Side-chain edits in a minibinder directed at thioredoxin

The surface covered by the binder comprised the loops around the active site of a thioredoxin from Pseudomonadota, a neighbouring strand and one face of the C-terminal helix. The binder was a 63-residue miniprotein. All structures and binding effects described here were computed, and none was measured.

Target sequence: MSGKKLTCFKCGQINRVPYDKLGAGPKCGTCGTGLMSGKVAEVDLATFEKAVRNDDVPLVVDFWAPWCGPCRQMAPQYQAAAQDFKGAVRLVKLNTEAHRNAGSKYRIRGIPTMAAFTNGKERARQSGALPKTAIVKWIKASV

Starting binder sequence: QMDYFYYYDPGATSSERVREIAADMKPARKWLTDAEWVDMVASTYASFDPEERRQFLRLLAEQ

Predicted complex (target, then binder):
Amino acid sequence: MSGKKLTCFKCGQINRVPYDKLGAGPKCGTCGTGLMSGKVAEVDLATFEKAVRNDDVPLVVDFWAPWCGPCRQMAPQYQAAAQDFKGAVRLVKLNTEAHRNAGSKYRIRGIPTMAAFTNGKERARQSGALPKTAIVKWIKASV
Amino acid sequence: QMDYFYYYDPGATSSERVREIAADMKPARKWLTDAEWVDMVASTYASFDPEERRQFLRLLAEQ
Repeated sequence: MSGKKLTCFKCGQINRVPYDKLGAGPKCGTCGTGLMSGKVAEVDLATFEKAVRNDDVPLVVDFWAPWCGPCRQMAPQYQAAAQDFKGAVRLVKLNTEAHRNAGSKYRIRGIPTMAAFTNGKERARQSGALPKTAIVKWIKASV
Repeated sequence: QMDYFYYYDPGATSSERVREIAADMKPARKWLTDAEWVDMVASTYASFDPEERRQFLRLLAEQ
């Protein structure tokens, strides 16, 4: 039972990655997707909540929408922040236009909004488009 | 020049909207340089009408 649980954002499989393999580019045992690649995955609400409940690595979500100019401007900054963390904190994004229940459930009234989760619990949120350095500072303070 | 925030609550009054924007925006101060903060405040201020602007500045000045 030694290791960290990571939900695959592509197929939803929960993977237990041994501690000594976390830095070795671990891949999902079912579909081969990188689990700690530093790429931002687009997730639906069910996959996002499964990761919140089960994952042993901090999770950050960007609630966004395609029609939102500030969201699109933040996207490359958020991707760059994800690359810096390389899965030590996993960054995902959730399209609130495609998943309208998510906005209501998480009481999202402004976008972009980031939220950070550890141990099944939301630890912080921050609204407004931020540059990469601010995103990284906020994540470090929140997880 | 850049919008930093898009507020979405179709049931809110103008005053409620300004209050929510100010409340959501103020915590960002800690993560931003002075220049970035000034830009965010100025851009947000420019998006408001005169009464909204007065309310916004009062809310930003609050502890």

In the starting model, the binder's N-terminal loop made backbone-to-backbone hydrogen bonds from Tyr4, Tyr6 and Tyr8 to target Ala129, Ile111 and Arg109, respectively. Binder Trp31 lay against the target's C-terminal helix, and binder Leu32 against target Pro131. Each step modified the best design so far, called the working design.

Step 1 changed alanine 28 to valine in the binder's first helix and left predicted binding about the same. The alanine had only grazed target Gln126 and Leu130, whereas the valine packed against Leu130. Binder Phe5 meanwhile lost contact with target Gly110, which may have offset the gain. The edit was not kept.

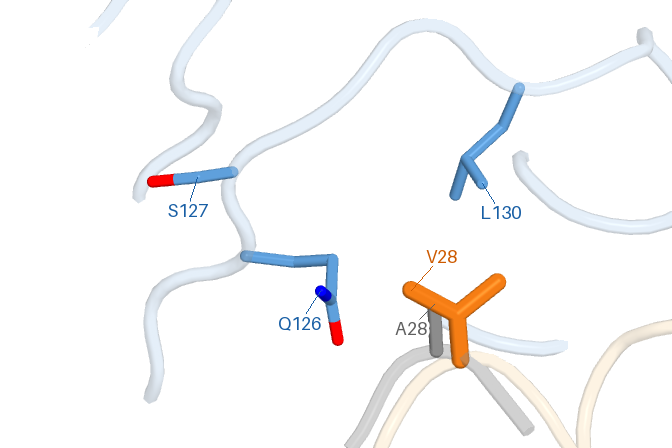
Alanine 28 to valine near target Gln126, Ser127 and Leu130, with the old side chain gray, the new one orange and target residues blue. Dashes in these pictures mark polar contacts in a single prediction; the discussion ignores those that don't recur across predictions.

Step 2 combined tyrosine 7 to threonine with glutamate 36 to phenylalanine; the variant was predicted to bind far worse and was dropped. Binder Tyr7 had rested on target Arg109, and Glu36, in the second helix, had lightly touched target Pro131. The variant could not be placed reliably, so the loss could not be traced to either edit.

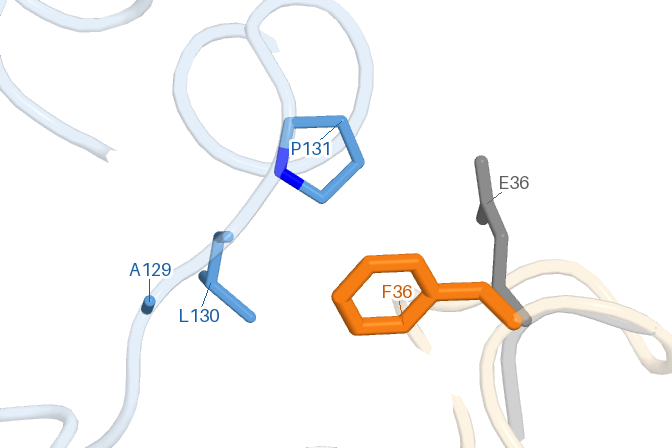
Glutamate 36 to phenylalanine, overlaid on the earlier pose beside target Ala129, Leu130 and Pro131.

With glutamate 20 to tyrosine, in step 3, the binder was predicted to bind better. This first-helix position had made no stable target contact, but the tyrosine packed against target Arg109. An aromatic ring can lie along arginine's aliphatic stem or flat guanidinium group, which plausibly explained the gain. The variant became the working design.

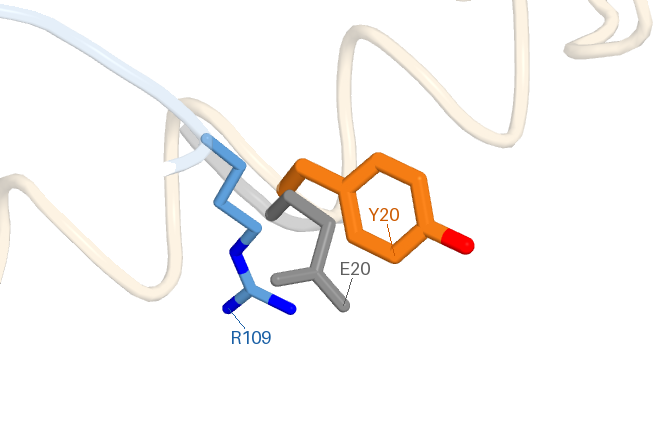
Glutamate 20 to tyrosine beside target Arg109.

Tyrosine 7 to methionine and aspartate 24 to threonine, made together in step 4, left predicted binding far worse and were discarded. The original residues had contacted target Arg109 and Ser127, respectively. No dependable arrangement of the new complex emerged to show which replacement was responsible.

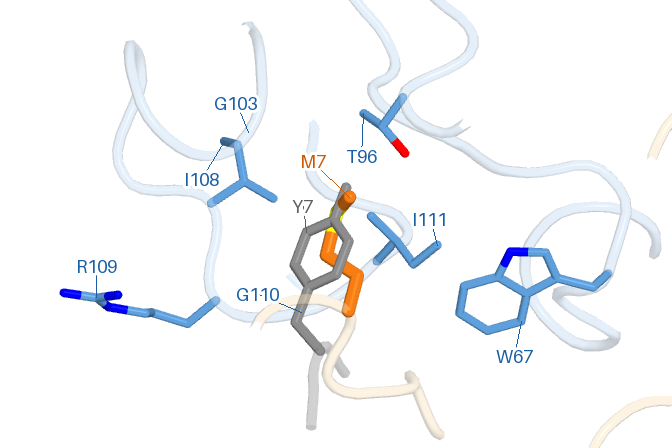
Tyrosine 7 to methionine among target residues including Trp67, Ile108, Arg109 and Gly110.

Step 5, tyrosine 7 to tryptophan, gave a design predicted to bind worse. The larger ring kept the contact with target Arg109 and added Gly110, while binder Tyr8 gained target Ile108. These added contacts did not explain the decline. Tyr7 stayed in the working design.

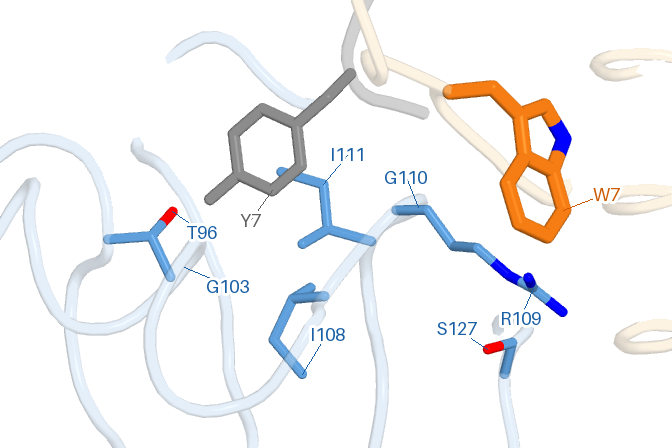
Tyrosine 7 to tryptophan among target residues including Ile108, Arg109, Gly110 and Ile111.

After leucine 32 to serine in step 6, the binder was predicted to bind far worse. The leucine, in the loop following the first helix, had packed against target Pro131, and without it no reliable pose was found. Because this edit stood alone, it suggested that the proline ring needed a nonpolar partner, which a small polar serine could not provide. Leucine was retained.

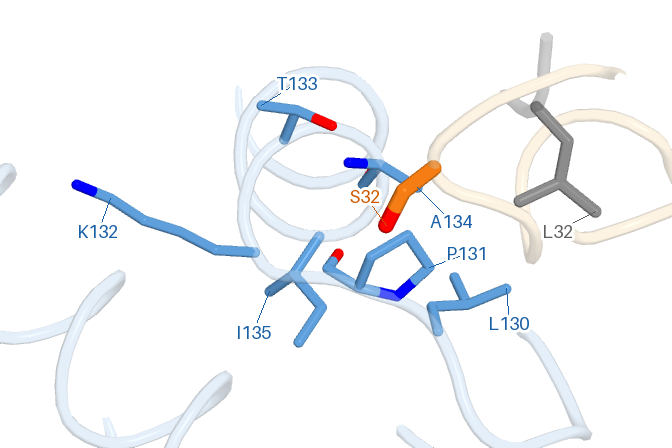
Leucine 32 to serine, overlaid on the earlier pose near target Leu130, Pro131 and Ala134.

Step 7 changed glutamine 1 to phenylalanine, aspartate 3 to methionine, proline 27 to serine and tryptophan 31 to methionine, and predicted binding was far worse. The first three residues had only brushed target Gln73, Pro70 and Gln126, respectively. Binder Trp31 had hydrogen-bonded to target Gln126 and covered Ala134, Lys137, Trp138 and Ala141. Losing that ring was a plausible cause, but no edit was isolated and the new pose was uncertain. None was kept.

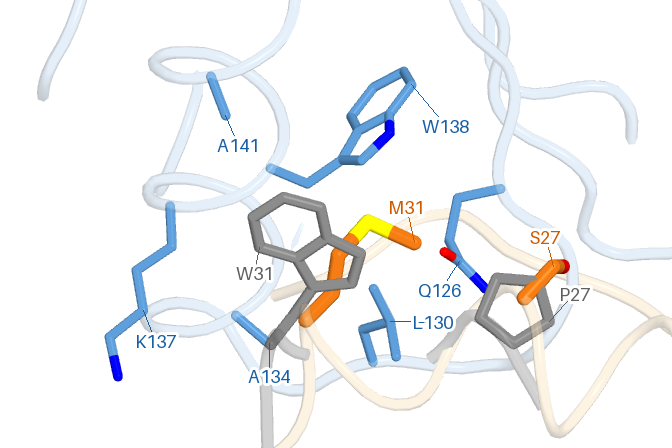
Tryptophan 31 to methionine and proline 27 to serine, overlaid on the earlier pose near target Gln126, Lys137 and Trp138.

In step 8, proline 27 to glutamine and tryptophan 31 to tyrosine, both in the first helix, produced a design predicted to bind better. Binder Gln27 packed against target Gln126 and hydrogen-bonded both to it and to the backbone of Arg125, bonds that a proline side chain cannot form. Binder Tyr31 gave up target Gln126 and Ala141 in this model but still covered Ala134, Lys137 and Trp138. Elsewhere, binder Asp24 gained a backbone hydrogen bond to target Gln126, and binder Glu36 settled against target Pro131. The pair probably added polar anchoring on the strand while preserving aromatic cover of the helix. Both edits were carried forward.

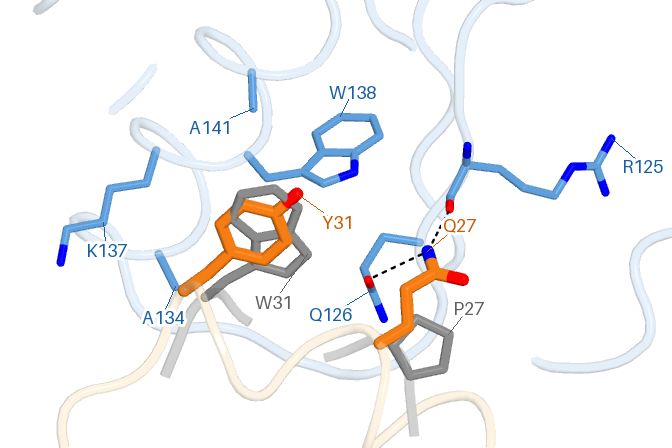
Tryptophan 31 to tyrosine and proline 27 to glutamine with target Arg125, Gln126, Ala134, Lys137, Trp138 and Ala141.

Tyrosine 4 to serine, in step 9, worsened predicted binding and was not adopted. The backbone hydrogen bond to target Ala129 survived, but packing against that residue disappeared. The ring therefore seemed to contribute something beyond the main-chain pairing.

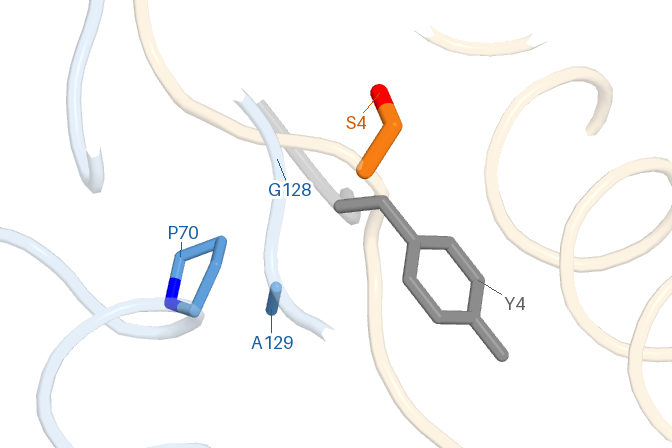
Tyrosine 4 to serine near target Pro70, Gly128 and Ala129.

Step 10 paired tyrosine 20 to glutamate with aspartate 49 to serine, and the result was predicted to bind about equally well. A salt bridge to target Arg109 replaced the tyrosine's packing and the hydrogen bond it had by then acquired. Binder position 49, in a loop, had no lasting target contact in either form. Unlike the starting glutamate, this one engaged the arginine, so charge pairing may have compensated for the ring. The working design was unchanged.

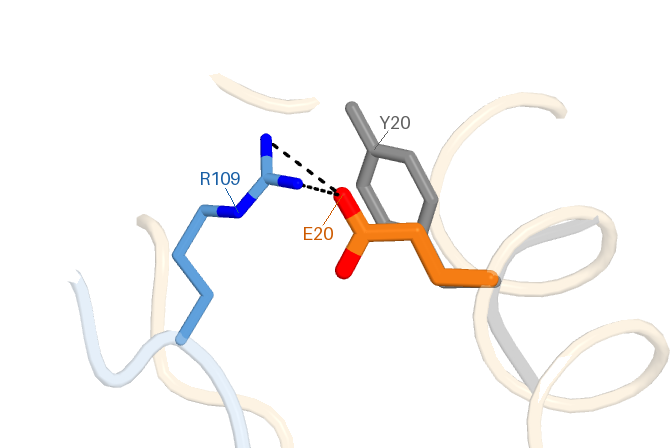
Tyrosine 20 to glutamate beside target Arg109.

Proline 50 to glutamate, in step 11, made no appreciable difference to predicted binding. Neither residue at this third-helix position contacted the target consistently, and the proline remained.

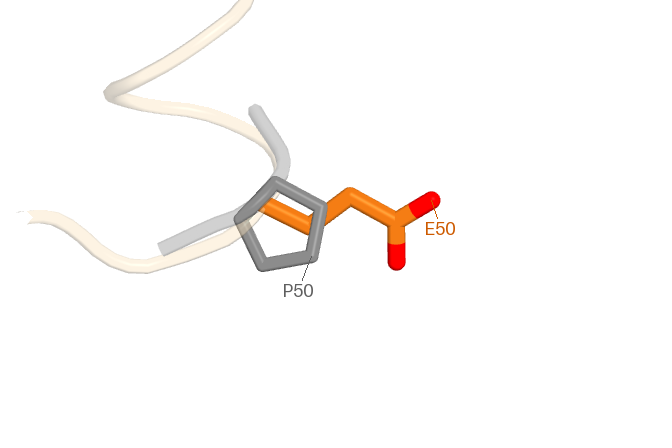
Proline 50 to glutamate, with no target residue close enough to be drawn.

Step 12 introduced tyrosine 4 to glutamine and aspartate 24 to proline, a combination predicted to bind far worse. The binder shifted on the target, and its position 4 lost both the hydrogen bond and the packing with target Ala129. Binder Pro24 touched target Gly110, Ile111 and Ser127 but lacked the bond to Gln126. Proline has no amide hydrogen and may have distorted the first helix, although either edit could have contributed. Both were rejected.

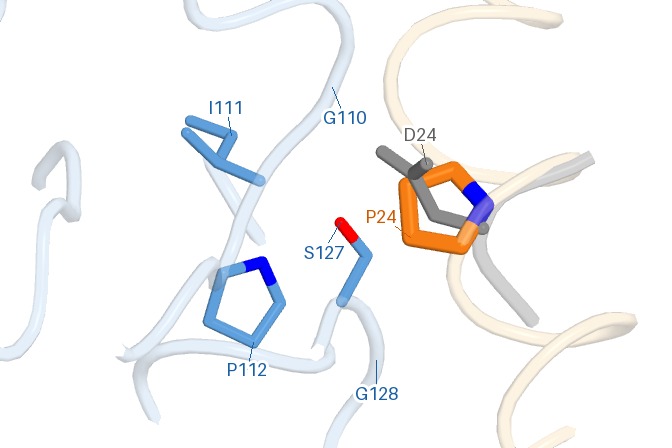
Aspartate 24 to proline, with the old binder overlaid on the new pose near target Gly110, Ile111 and Ser127.

Phenylalanine 5 to tryptophan and tyrosine 8 to serine, in step 13, left predicted binding essentially level. Binder Trp5 still packed against target Ser127 and Gly128 and added a hydrogen bond to the Ser127 backbone, while binder Asp3 gained target Pro70. Binder Ser8 kept its backbone bond to target Arg109 but lost the ring's contacts with Trp67 and Ile111. Gains and losses may have cancelled, and neither edit was kept.

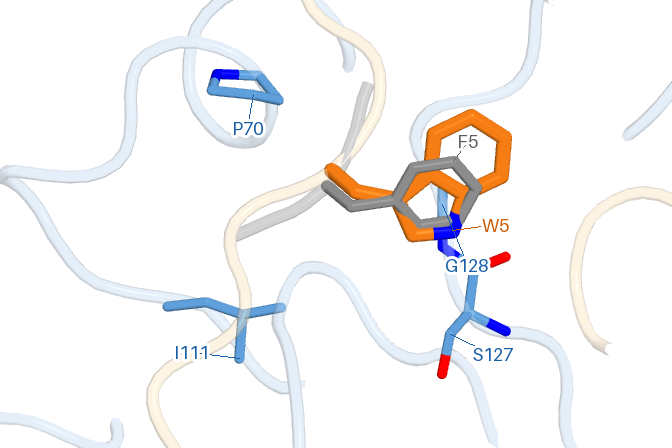
Phenylalanine 5 to tryptophan near target Pro70, Ile111, Ser127 and Gly128.

Step 14 changed methionine 2 to threonine, tyrosine 7 to threonine, alanine 12 to leucine and tyrosine 20 to leucine; this variant was predicted to bind better and became the working design. Binder Leu20 packed against target Arg109 without the tyrosine's hydrogen bond. Among the binder's loop residues, Thr7 only skimmed target Arg109 and Gly110, Leu12 just reached Arg109, and Thr2 lost a marginal contact with target Pro70. The contacts offered no clear reason for the improvement. Threonine at position 7 was evidently acceptable here, hinting that the loss in step 2 arose from binder Phe36 or from the different surrounding sequence.

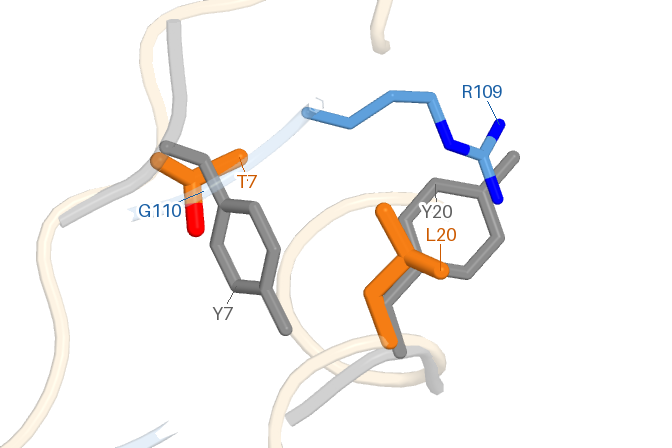
Tyrosine 7 to threonine and tyrosine 20 to leucine beside target Arg109 and Gly110.

In step 15, phenylalanine 5 to arginine, threonine 7 to tyrosine, leucine 12 to glutamate and leucine 32 to methionine gave a binder predicted to bind far worse. It had no trustworthy pose and was set aside. Binder Thr7 and Leu12 had made only glancing contacts, whereas Phe5 had covered target Ser127 and Gly128, and Leu32 had covered target Pro131. Disturbing these two nonpolar side chains was a reasonable but unproven explanation.

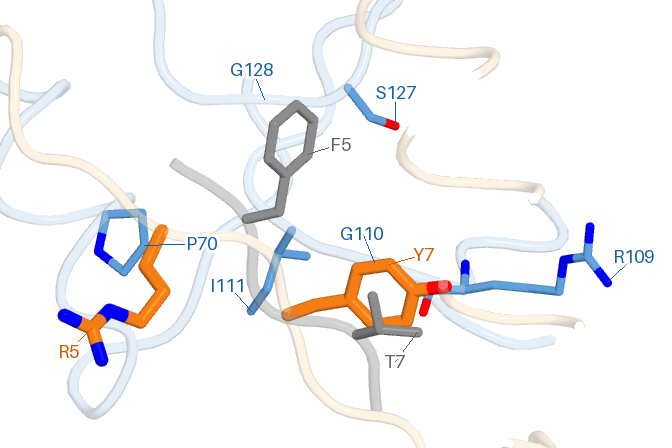
Phenylalanine 5 to arginine and threonine 7 to tyrosine, overlaid on the earlier pose near target Arg109, Gly110, Ser127 and Gly128.

Step 16 returned threonine 7 to tyrosine, leucine 20 to glutamate, glutamine 27 to proline and tyrosine 31 to tryptophan, and predicted binding became far worse. Binder Tyr7 packed against target Arg109 and Gly110, Glu20 formed a salt bridge with that arginine, and Trp31 hydrogen-bonded to target Gln126. However, the hydrogen bonds from binder Gln27 and Asp24 to the target strand vanished, as did binder Tyr8's contact with target Gly110. As in step 8, the strand bonds appeared valuable, though their effect was not isolated. The edits were not kept.

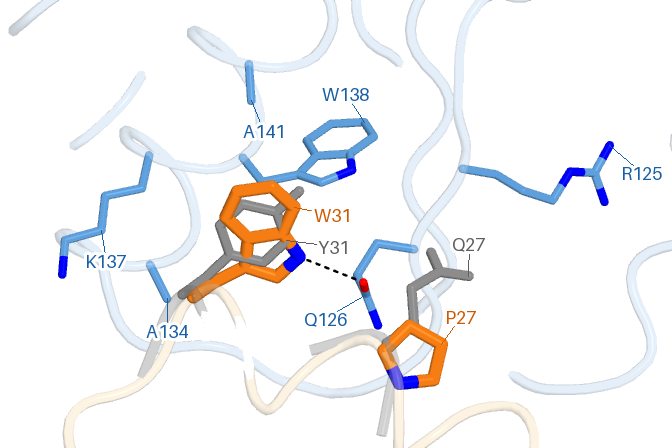
Tyrosine 31 to tryptophan and glutamine 27 to proline with target Arg125, Gln126, Ala134, Lys137, Trp138 and Ala141.

The best design overall came from step 14 and was predicted to bind far better than the starting binder, with a confidently modelled interface. It differed from the start in carrying Thr2, Thr7, Leu12, Leu20, Gln27 and Tyr31.

Final binder sequence: QTDYFYTYDPGLTSSERVRLIAADMKQARKYLTDAEWVDMVASTYASFDPEERRQFLRLLAEQ

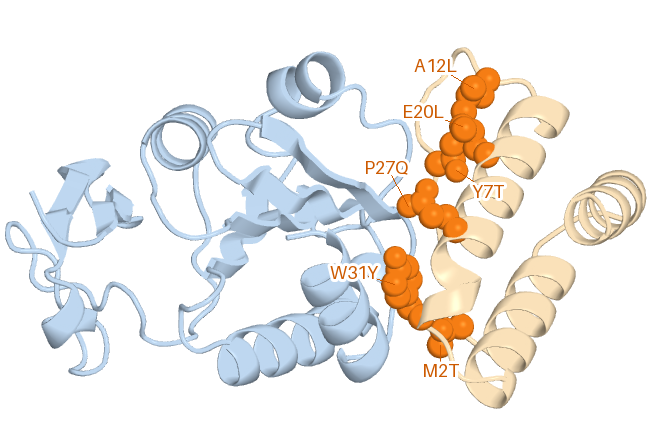
The final complex, with the target pale blue, the binder pale orange and side chains that differ from the start shown as orange spheres.

Taken together, the predictions favored a binder loop that paired its backbone at positions 4, 6 and 8 with target Ala129, Ile111 and Arg109 and carried aromatic rings there and at position 5. They also favored leucine at binder position 32 against target Pro131, and the combination of a hydrogen-bonding glutamine at 27 on the target strand with tyrosine at 31 on the target helix, alongside aspartate at 24. Position 20 accommodated aromatic, aliphatic or acidic side chains that reached target Arg109, and position 7 did not need a ring in the final context. The predictions argued against serine at binder positions 4 and 32, against tryptophan at 7 and, less certainly because other edits accompanied them, against arginine at 5, proline or threonine at 24, methionine at 31 and phenylalanine at 36.